# Antibody Fv variants against an archaeal DUF2283 protein

An isoleucine at the end of a strand stood out in this site on an archaeal DUF2283 domain-containing protein. The starting antibody Fv both packed against its side chain and hydrogen-bonded to its backbone.

Target sequence: MKKTLKGKGEFVYDYKHDILTFKMQNRNYKKSIEFQNFVIDIDEKNYITGIRILDASKVFKIDKYILKNIIKGQFKAEVKNKIITITLNFVSKKRNKLVNLFDTKQNYVQQIIAPATQNISDSRVECATT

Starting Fv: VH: QVQLQESGPGLVKPSETLSLTCTVSGFSIRIGLWHWVRQAPGKGLEWLGVISGNGNTYYNTPFTSRLTISVDTSKNQFSLKLSSVTAADTAVYYCARSKQGAFDHWGQGTLVTVSS VL: EIVLTQSPDFQSVTPKEKVTITCRASQSVGKKLHWYQQKPDQSPKLLIKHATTLQSGIPSRFSGSGSGTDFTLTINSLEAEDAATYYCQQTDDFPYTFGQGTKLEIK

Structure prediction before any mutation:
């Protein structure tokens, strides 16, 4: 298993198309694994360093305005035994109050089984906003 | 509010295909991992396999030639087909959801009897 | 495949007593070990996840400990409703496996 890759990144929300993107800084994109509303981006060293979430307001069941106003958050990705685990946490500001995405302070967790055609090895990525 | 419910025939003839459907309500099947587990009468739990919302699967080794798990995201359902059944396949069949490995929601189970 | 061996297979226990059930894995599973309770004619119910984390809605008399190969489920001050069969499960590697079960009865 490779060492955990740690770094900084950013959330970008496309309000018009309802797409939430997280991208780690200073990584070179190589390929993606697509799963319905999720596009998992893999860099040239085979780390999961980004994710794009289509129809994000429906996926998270939250207002687009909350997604527009993310002020900080964390992204984690793990590959183990072909299971990809994506963990997200972010905080938004609404009406001068801080809003955690999940009222119980729980992370959003998504897991998929990687396609057999993908050559993805075990890895771990932890990334926070700057 | 998250519920899983198994459905399908309770009696299957030897050599035929056992077919079950798990209907998920209150939660999107696109999130998490979805499992089939069975329990023969008076016996322990046996893990059969798993599917994620993208249709990718992993099967327990003894079942790789007979087992098919599939998902229908539009109906929020996943299903089990087990071919060439024998009396040894008589069991209560459960569907379950996992989150980071823990099976936190289970269906009520359905008994399938394999008999002439 | 990872074999989970529970001990004891069966235990008859007086109410209010402390009960300990062990699970040994044939190789390290880290903390990817979970405990379930199954009452007659019911589906399993998650008690402890990731070796030590109590599932929401489970009474605090249940606790879990261990990592690697040796794990323990503890019931402090047993209640009559705790009569059930208990299973450990590992999810560190495929295939996922369960222990053989521990049946707990009330004297």
């Amino acid at each position: 298993m490779k060492k955990t890759l740690k770094g900084k990144g950013e959330f970008v929300y496309d309000y018009k198309h309802d797409i939430l993107t997280f991208k780690m800084q200073n990584r070179n994109y190589k390929k993606s694994i697509e799963f319905q509303n999720f596009v998992i981006d893999i860099d040239e060293k085979n780390y999961i360093t980004g994710i794009r979430i289509l129809d994000a307001s429906k996926v998270f069941k939250i207002d687009k305005y909350i997604l527009k106003n993310i002020i900080k958050g964390q992204f984690k990705a793990e590959v183990k035994n072909k299971i990809i685990t994506i963990t997200l946490n972010f905080v938004s500001k609404k009406r001068n109050k801080l809003v955690n995405l999940f009222d119980t302070k729980q992370n959003y967790v998504q897991q998929i089984i990687a396609p057999a055609t993908q050559n993805i090895s075990d890895s771990r990525v932890e990334c926070a906003t700057t | 509010q998250v519920q899983l419910q198994e459905s399908g025939p309770g009696l299957v003839k030897p050599s035929e295909t056992l077919s079950l459907t798990c209907t998920v309500s209150g939660f999107s099947i696109r999130i998490g991992l979805w499992h089939w587990v069975r329990q023969a009468p008076g016996k322990g739990l046996e893990w059969l396999g798993v599917i994620s919302g993208n249709g990718n699967t992993y099967y327990n080794t003894p079942f790789t030639s007979r087992l098919t798990i599939s998902v229908d995201t539009s109906k929020n359902q996943f299903s089990l087909k087990l071919s060439s059944v024998t009396a040894a396949d008589t069991a209560v069949y459960y569907c379950a959801r996992s989150k980071q490995g823990a099976f936190d929601h289970w269906g009520q189970g359905t008994l399938v009897t394999v008999s002439s | 495949e990872i074999v989970l061996t529970q001990s004891p297979d069966f235990q008859s226990v007086t109410p209010k007593e402390k009960v300990t059930i062990t699970c040994r894995a044939s190789q390290s599973v880290g903390k990817k070990l979970h405990w379930y309770q199954q009452k007659p004619d019911q589906s399993p119910k998650l008690l402890i996840k990731h070796a030590t984390t109590l599932q929401s809605g489970i009474p605090s008399r249940f606790s879990g400990s261990g990592s690697g190969t040796d794990f323990t489920l503890t019931i402090n001050s047993l209640e009559a409703e705790d009569a059930a069969t208990y299973y450990c499960q590992q999810t560190d590697d495929f295939p996922y496996t369960f222990g053989q079960g521990t049946k707990l009865e009330i004297k």

Nothing here was measured: all structures and binding effects were computed predictions. Binder residues are marked heavy or light and numbered sequentially along each chain. Each step made one replacement in the parent, meaning the best design up to that point.

## 1. Heavy R30->T

Heavy R30, in CDR-H1, lay against target Q36 and hydrogen-bonded through its backbone to target Q110. The R30->T variant, built from the starting Fv, was predicted to be a far stronger binder and became the parent.

Threonine kept both interactions, so the contacts did not explain the gain. A short side chain may have been less costly to hold in place than a long, charged one.

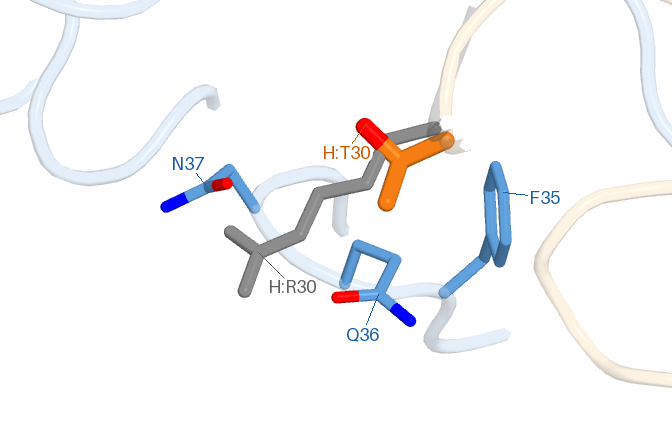
Heavy R30->T, with the old side chain in gray, the new one in orange and target F35, Q36 and N37 in blue. Only one of the repeated predictions is pictured each time, with dashes for its possible hydrogen bonds; the description keeps to bonds found in a majority of the models.

## 2. Heavy S52->T

In CDR-H2, heavy S52 nestled against target I112 and I113 and hydrogen-bonded to the I113 backbone. The S52->T variant showed far poorer predicted binding and was dropped.

It could not be placed reliably on the target. Threonine retains the hydroxyl but adds a methyl group, for which there was probably no room so close to the strand.

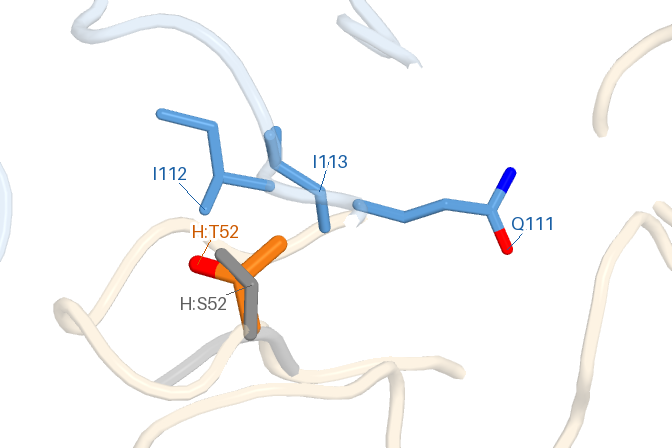
Heavy S52->T laid onto the parent's pose, with target Q111, I112 and I113.

## 3. Light K32->D

Light K32, in CDR-L1, held its positive charge near that of target K80. Introducing K32->D left the computed affinity essentially unchanged, and the parent kept lysine.

Aspartate formed a salt bridge with target K80, and light D93 settled against target N81. Water may have screened these charges enough that turning repulsion into attraction mattered little.

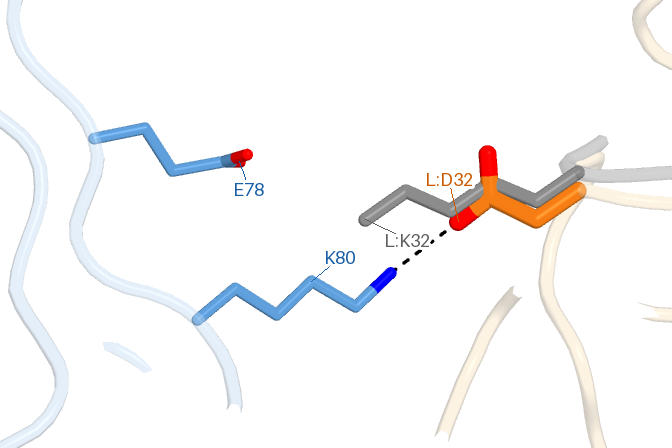
Light K32->D with target E78 and K80.

## 4. Heavy N56->I

Heavy N56, in CDR-H2, rested on target I113 and hydrogen-bonded to the backbone of I113 and A114. With N56->I, predicted affinity showed no real departure from the parent, which was retained.

Isoleucine gave up those bonds and packed against target I113 and P115. Heavy N54 gained contact with target I112 and heavy Y58 with target K82, while light D93 traded its hydrogen bond to target N81 for packing. The added packing plausibly offset the lost bonds.

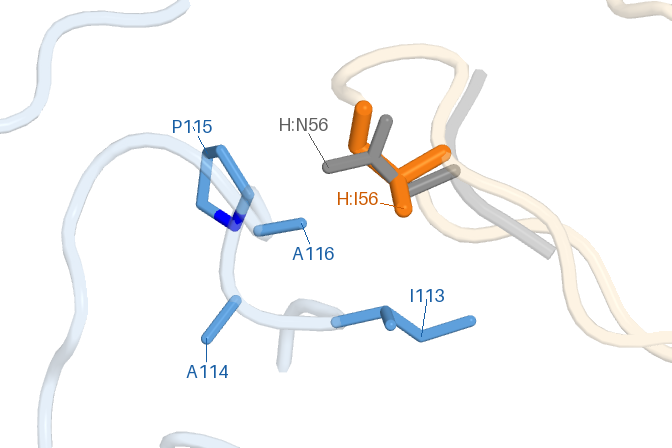
Heavy N56->I with target I113, A114, P115 and A116.

## 5. Heavy L33->I

Heavy L33, in CDR-H1, sat among target I83, Q111 and I112. Set against the parent, the L33->I variant was predicted to bind far more weakly, so leucine stayed.

No dependable bound arrangement emerged. The two side chains share size and hydrophobicity, which suggested that shape mattered: isoleucine branches nearer the backbone and may not have fitted the same space.

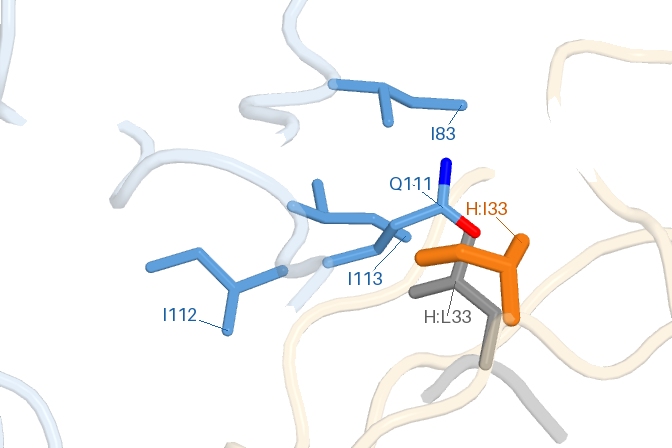
Heavy L33->I with target I83, Q111, I112 and I113.

## 6. Heavy N56->Y

Heavy N56, still touching target I113 and bonded to the I113 and A114 backbone, was replaced with tyrosine. Under N56->Y, interaction with the target was expected to be disfavoured, and the variant was set aside.

Like isoleucine, tyrosine contacted target I113 and P115 without the hydrogen bonds. Its larger, rigid ring may have fitted too poorly to repay their loss.

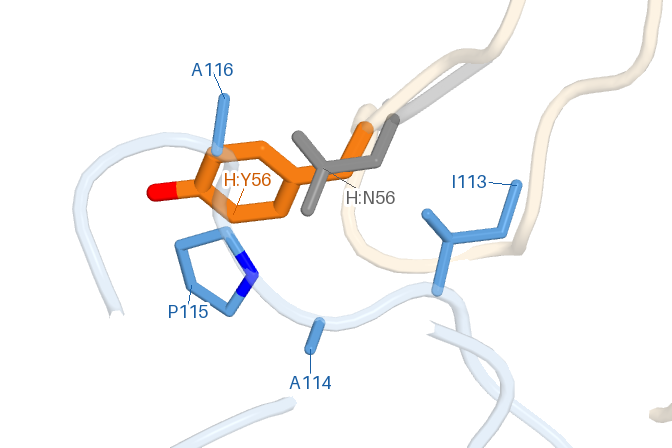
Heavy N56->Y with target I113, A114, P115 and A116.

## 7. Light T53->E

Light T53, in CDR-L2, had no lasting contact with the target. The T53->E variant was modelled as neither a stronger nor a weaker binder than the parent and was not kept.

Glutamate also failed to engage the target, so its charge was probably too distant to matter.

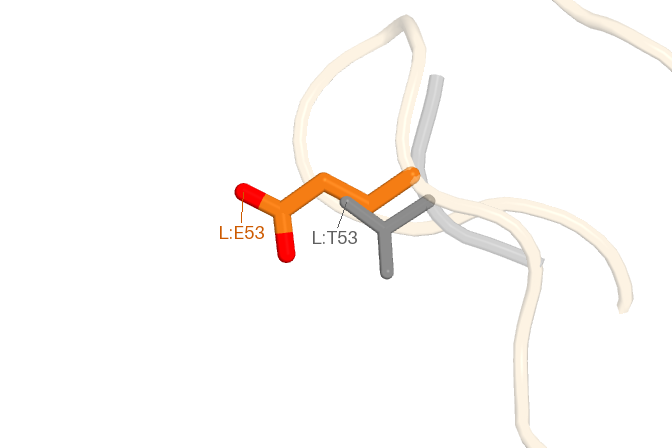
Light T53->E, with no target residue near enough to draw.

## 8. Light D93->T

Light D93, in CDR-L3, hydrogen-bonded to the target loop residue N81. The D93->T variant showed about the same predicted binding, and the parent stood.

Threonine only grazed target N81. The lost hydrogen bond was apparently worth little, perhaps because water could take its place.

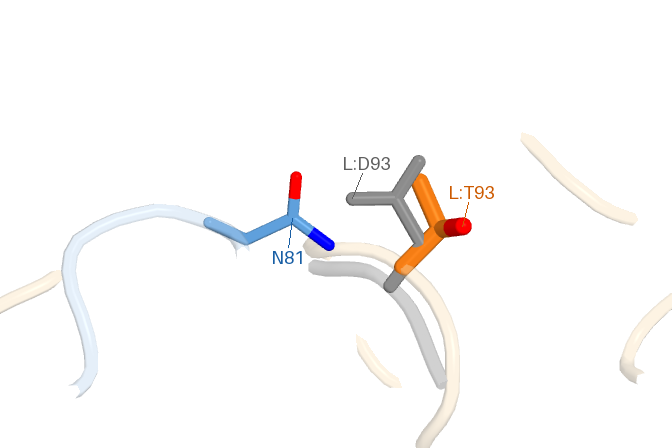
Light D93->T with target N81.

## 9. Heavy K99->R

Heavy K99, in CDR-H3, leaned on target V109. Introducing K99->R left the modelled affinity about where it was, and lysine remained.

Arginine preserved that contact and added a hydrogen bond to the backbone of target N107. Restraining a flexible side chain may have cost as much as the bond returned.

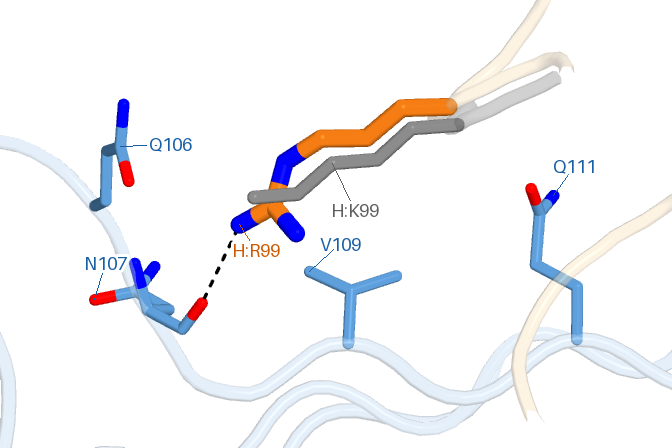
Heavy K99->R with target Q106, N107, V109 and Q111.

## 10. Heavy Q100->Y

Heavy Q100, also in CDR-H3, touched target V109 and hydrogen-bonded through its backbone to target Q111. Predicted affinity for Q100->Y declined from that of the parent, which kept glutamine.

Tyrosine maintained both interactions, packed against target T85 and hydrogen-bonded to target T87, while heavy I31 reached target Y108. These added contacts did not account for the decline, though accommodating the ring may have strained the loop.

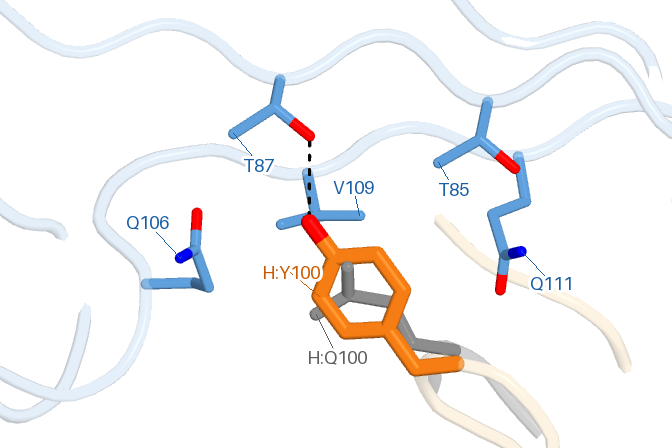
Heavy Q100->Y with target T85, T87, Q106, V109 and Q111.

## 11. Heavy L33->D

Aspartate replaced heavy L33, the leucine lodged against target I83, Q111 and I112. Compared with the parent, the L33->D variant was computed to bind far more weakly and was discarded.

Its position on the target was uncertain. Burying a charge beside isoleucines is generally costly, and together with step 5 this suggested a need for both leucine's hydrophobicity and its shape.

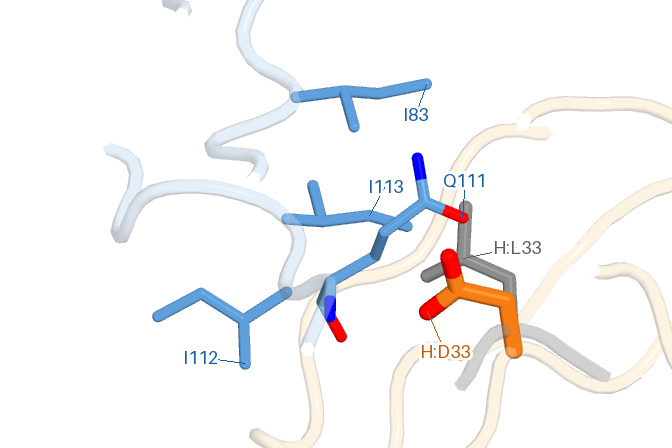
Heavy L33->D laid onto the parent's pose, with target I83, Q111, I112 and I113.

## 12. Heavy Y58->I

Heavy Y58, in CDR-H2, only brushed target I113. Under Y58->I, interaction with the target was predicted to be favoured, and this variant became the parent.

The new isoleucine packed against target I113, as heavy V50 did. A compact aliphatic side chain probably matched this hydrophobic spot more closely than the flat ring had.

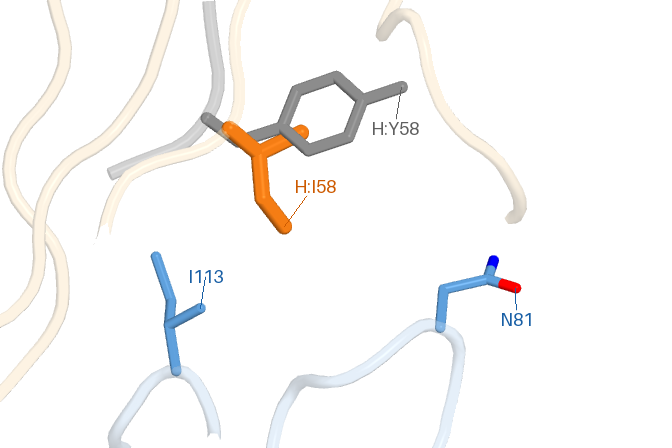
Heavy Y58->I with target N81 and I113.

## 13. Heavy G32->L

Heavy G32, in CDR-H1, hydrogen-bonded through its backbone to target Q110. The G32->L variant, built from the parent carrying heavy T30 and I58, was the stronger predicted binder and was carried forward.

Leucine lay against target V109. The bond to target Q110 now came from the backbone of heavy I31, which also paired with the backbone of target Q111. The gain could have reflected the hydrophobic contact, a loop better aligned with the strand, or both.

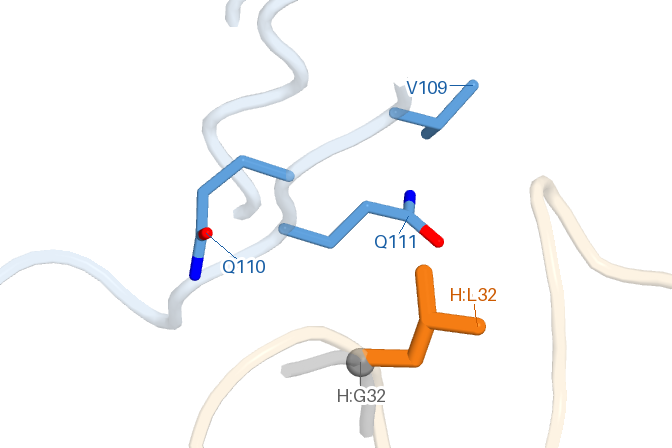
Heavy G32->L with target V109, Q110 and Q111.

## 14. Light G30->S

Light G30, in CDR-L1, made no consistent contact with the target. The G30->S variant showed practically unchanged binding in the prediction, so glycine stayed.

Serine found no steady partner on the target either, and its hydroxyl probably faced solvent.

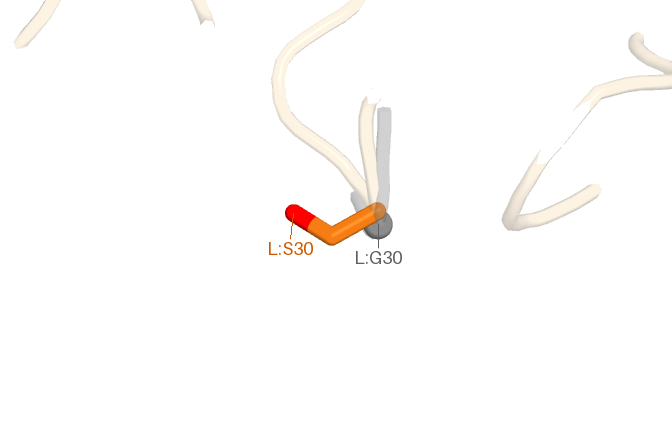
Light G30->S, with no target residue near enough to draw.

## The resulting design

The best design came from step 13 and combined heavy R30->T, Y58->I and G32->L. It was predicted to bind far better than the starting Fv, with a confidently modelled interface.

Final Fv: VH: QVQLQESGPGLVKPSETLSLTCTVSGFSITILLWHWVRQAPGKGLEWLGVISGNGNTIYNTPFTSRLTISVDTSKNQFSLKLSSVTAADTAVYYCARSKQGAFDHWGQGTLVTVSS VL: EIVLTQSPDFQSVTPKEKVTITCRASQSVGKKLHWYQQKPDQSPKLLIKHATTLQSGIPSRFSGSGSGTDFTLTINSLEAEDAATYYCQQTDDFPYTFGQGTKLEIK

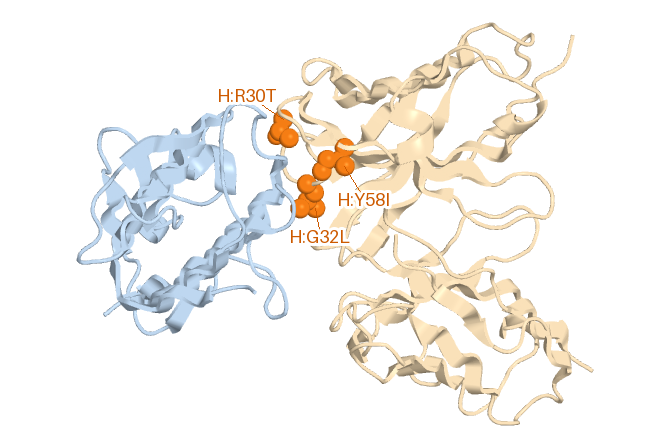
The final complex, with the target in pale blue, the binder in pale orange and the side chains that differ from the start as orange spheres.

## What this target wants from a binder

The predictions favoured a heavy chain fitted closely along target V109 to I113, combining aliphatic packing with backbone hydrogen bonds. They preferred threonine over arginine at heavy 30, leucine at heavy 32 against target V109, leucine at heavy 33 against target I83 and I112, and isoleucine at heavy 58 against target I113. Heavy 52 suited a small serine and heavy 100 a glutamine, while heavy 56 accepted asparagine or isoleucine and heavy 99 lysine or arginine.

Light D92 supplied a salt bridge to target K80 and light F94 covered target I83, though neither was varied. The light-chain replacements tried made little predicted difference.

The predictions disfavoured branching next to the backbone at heavy 33 or 52, a negative charge at heavy 33, and tyrosine at heavy 56 or 100. Shape along the strand appeared to count for more than an extra salt bridge or side-chain hydrogen bond.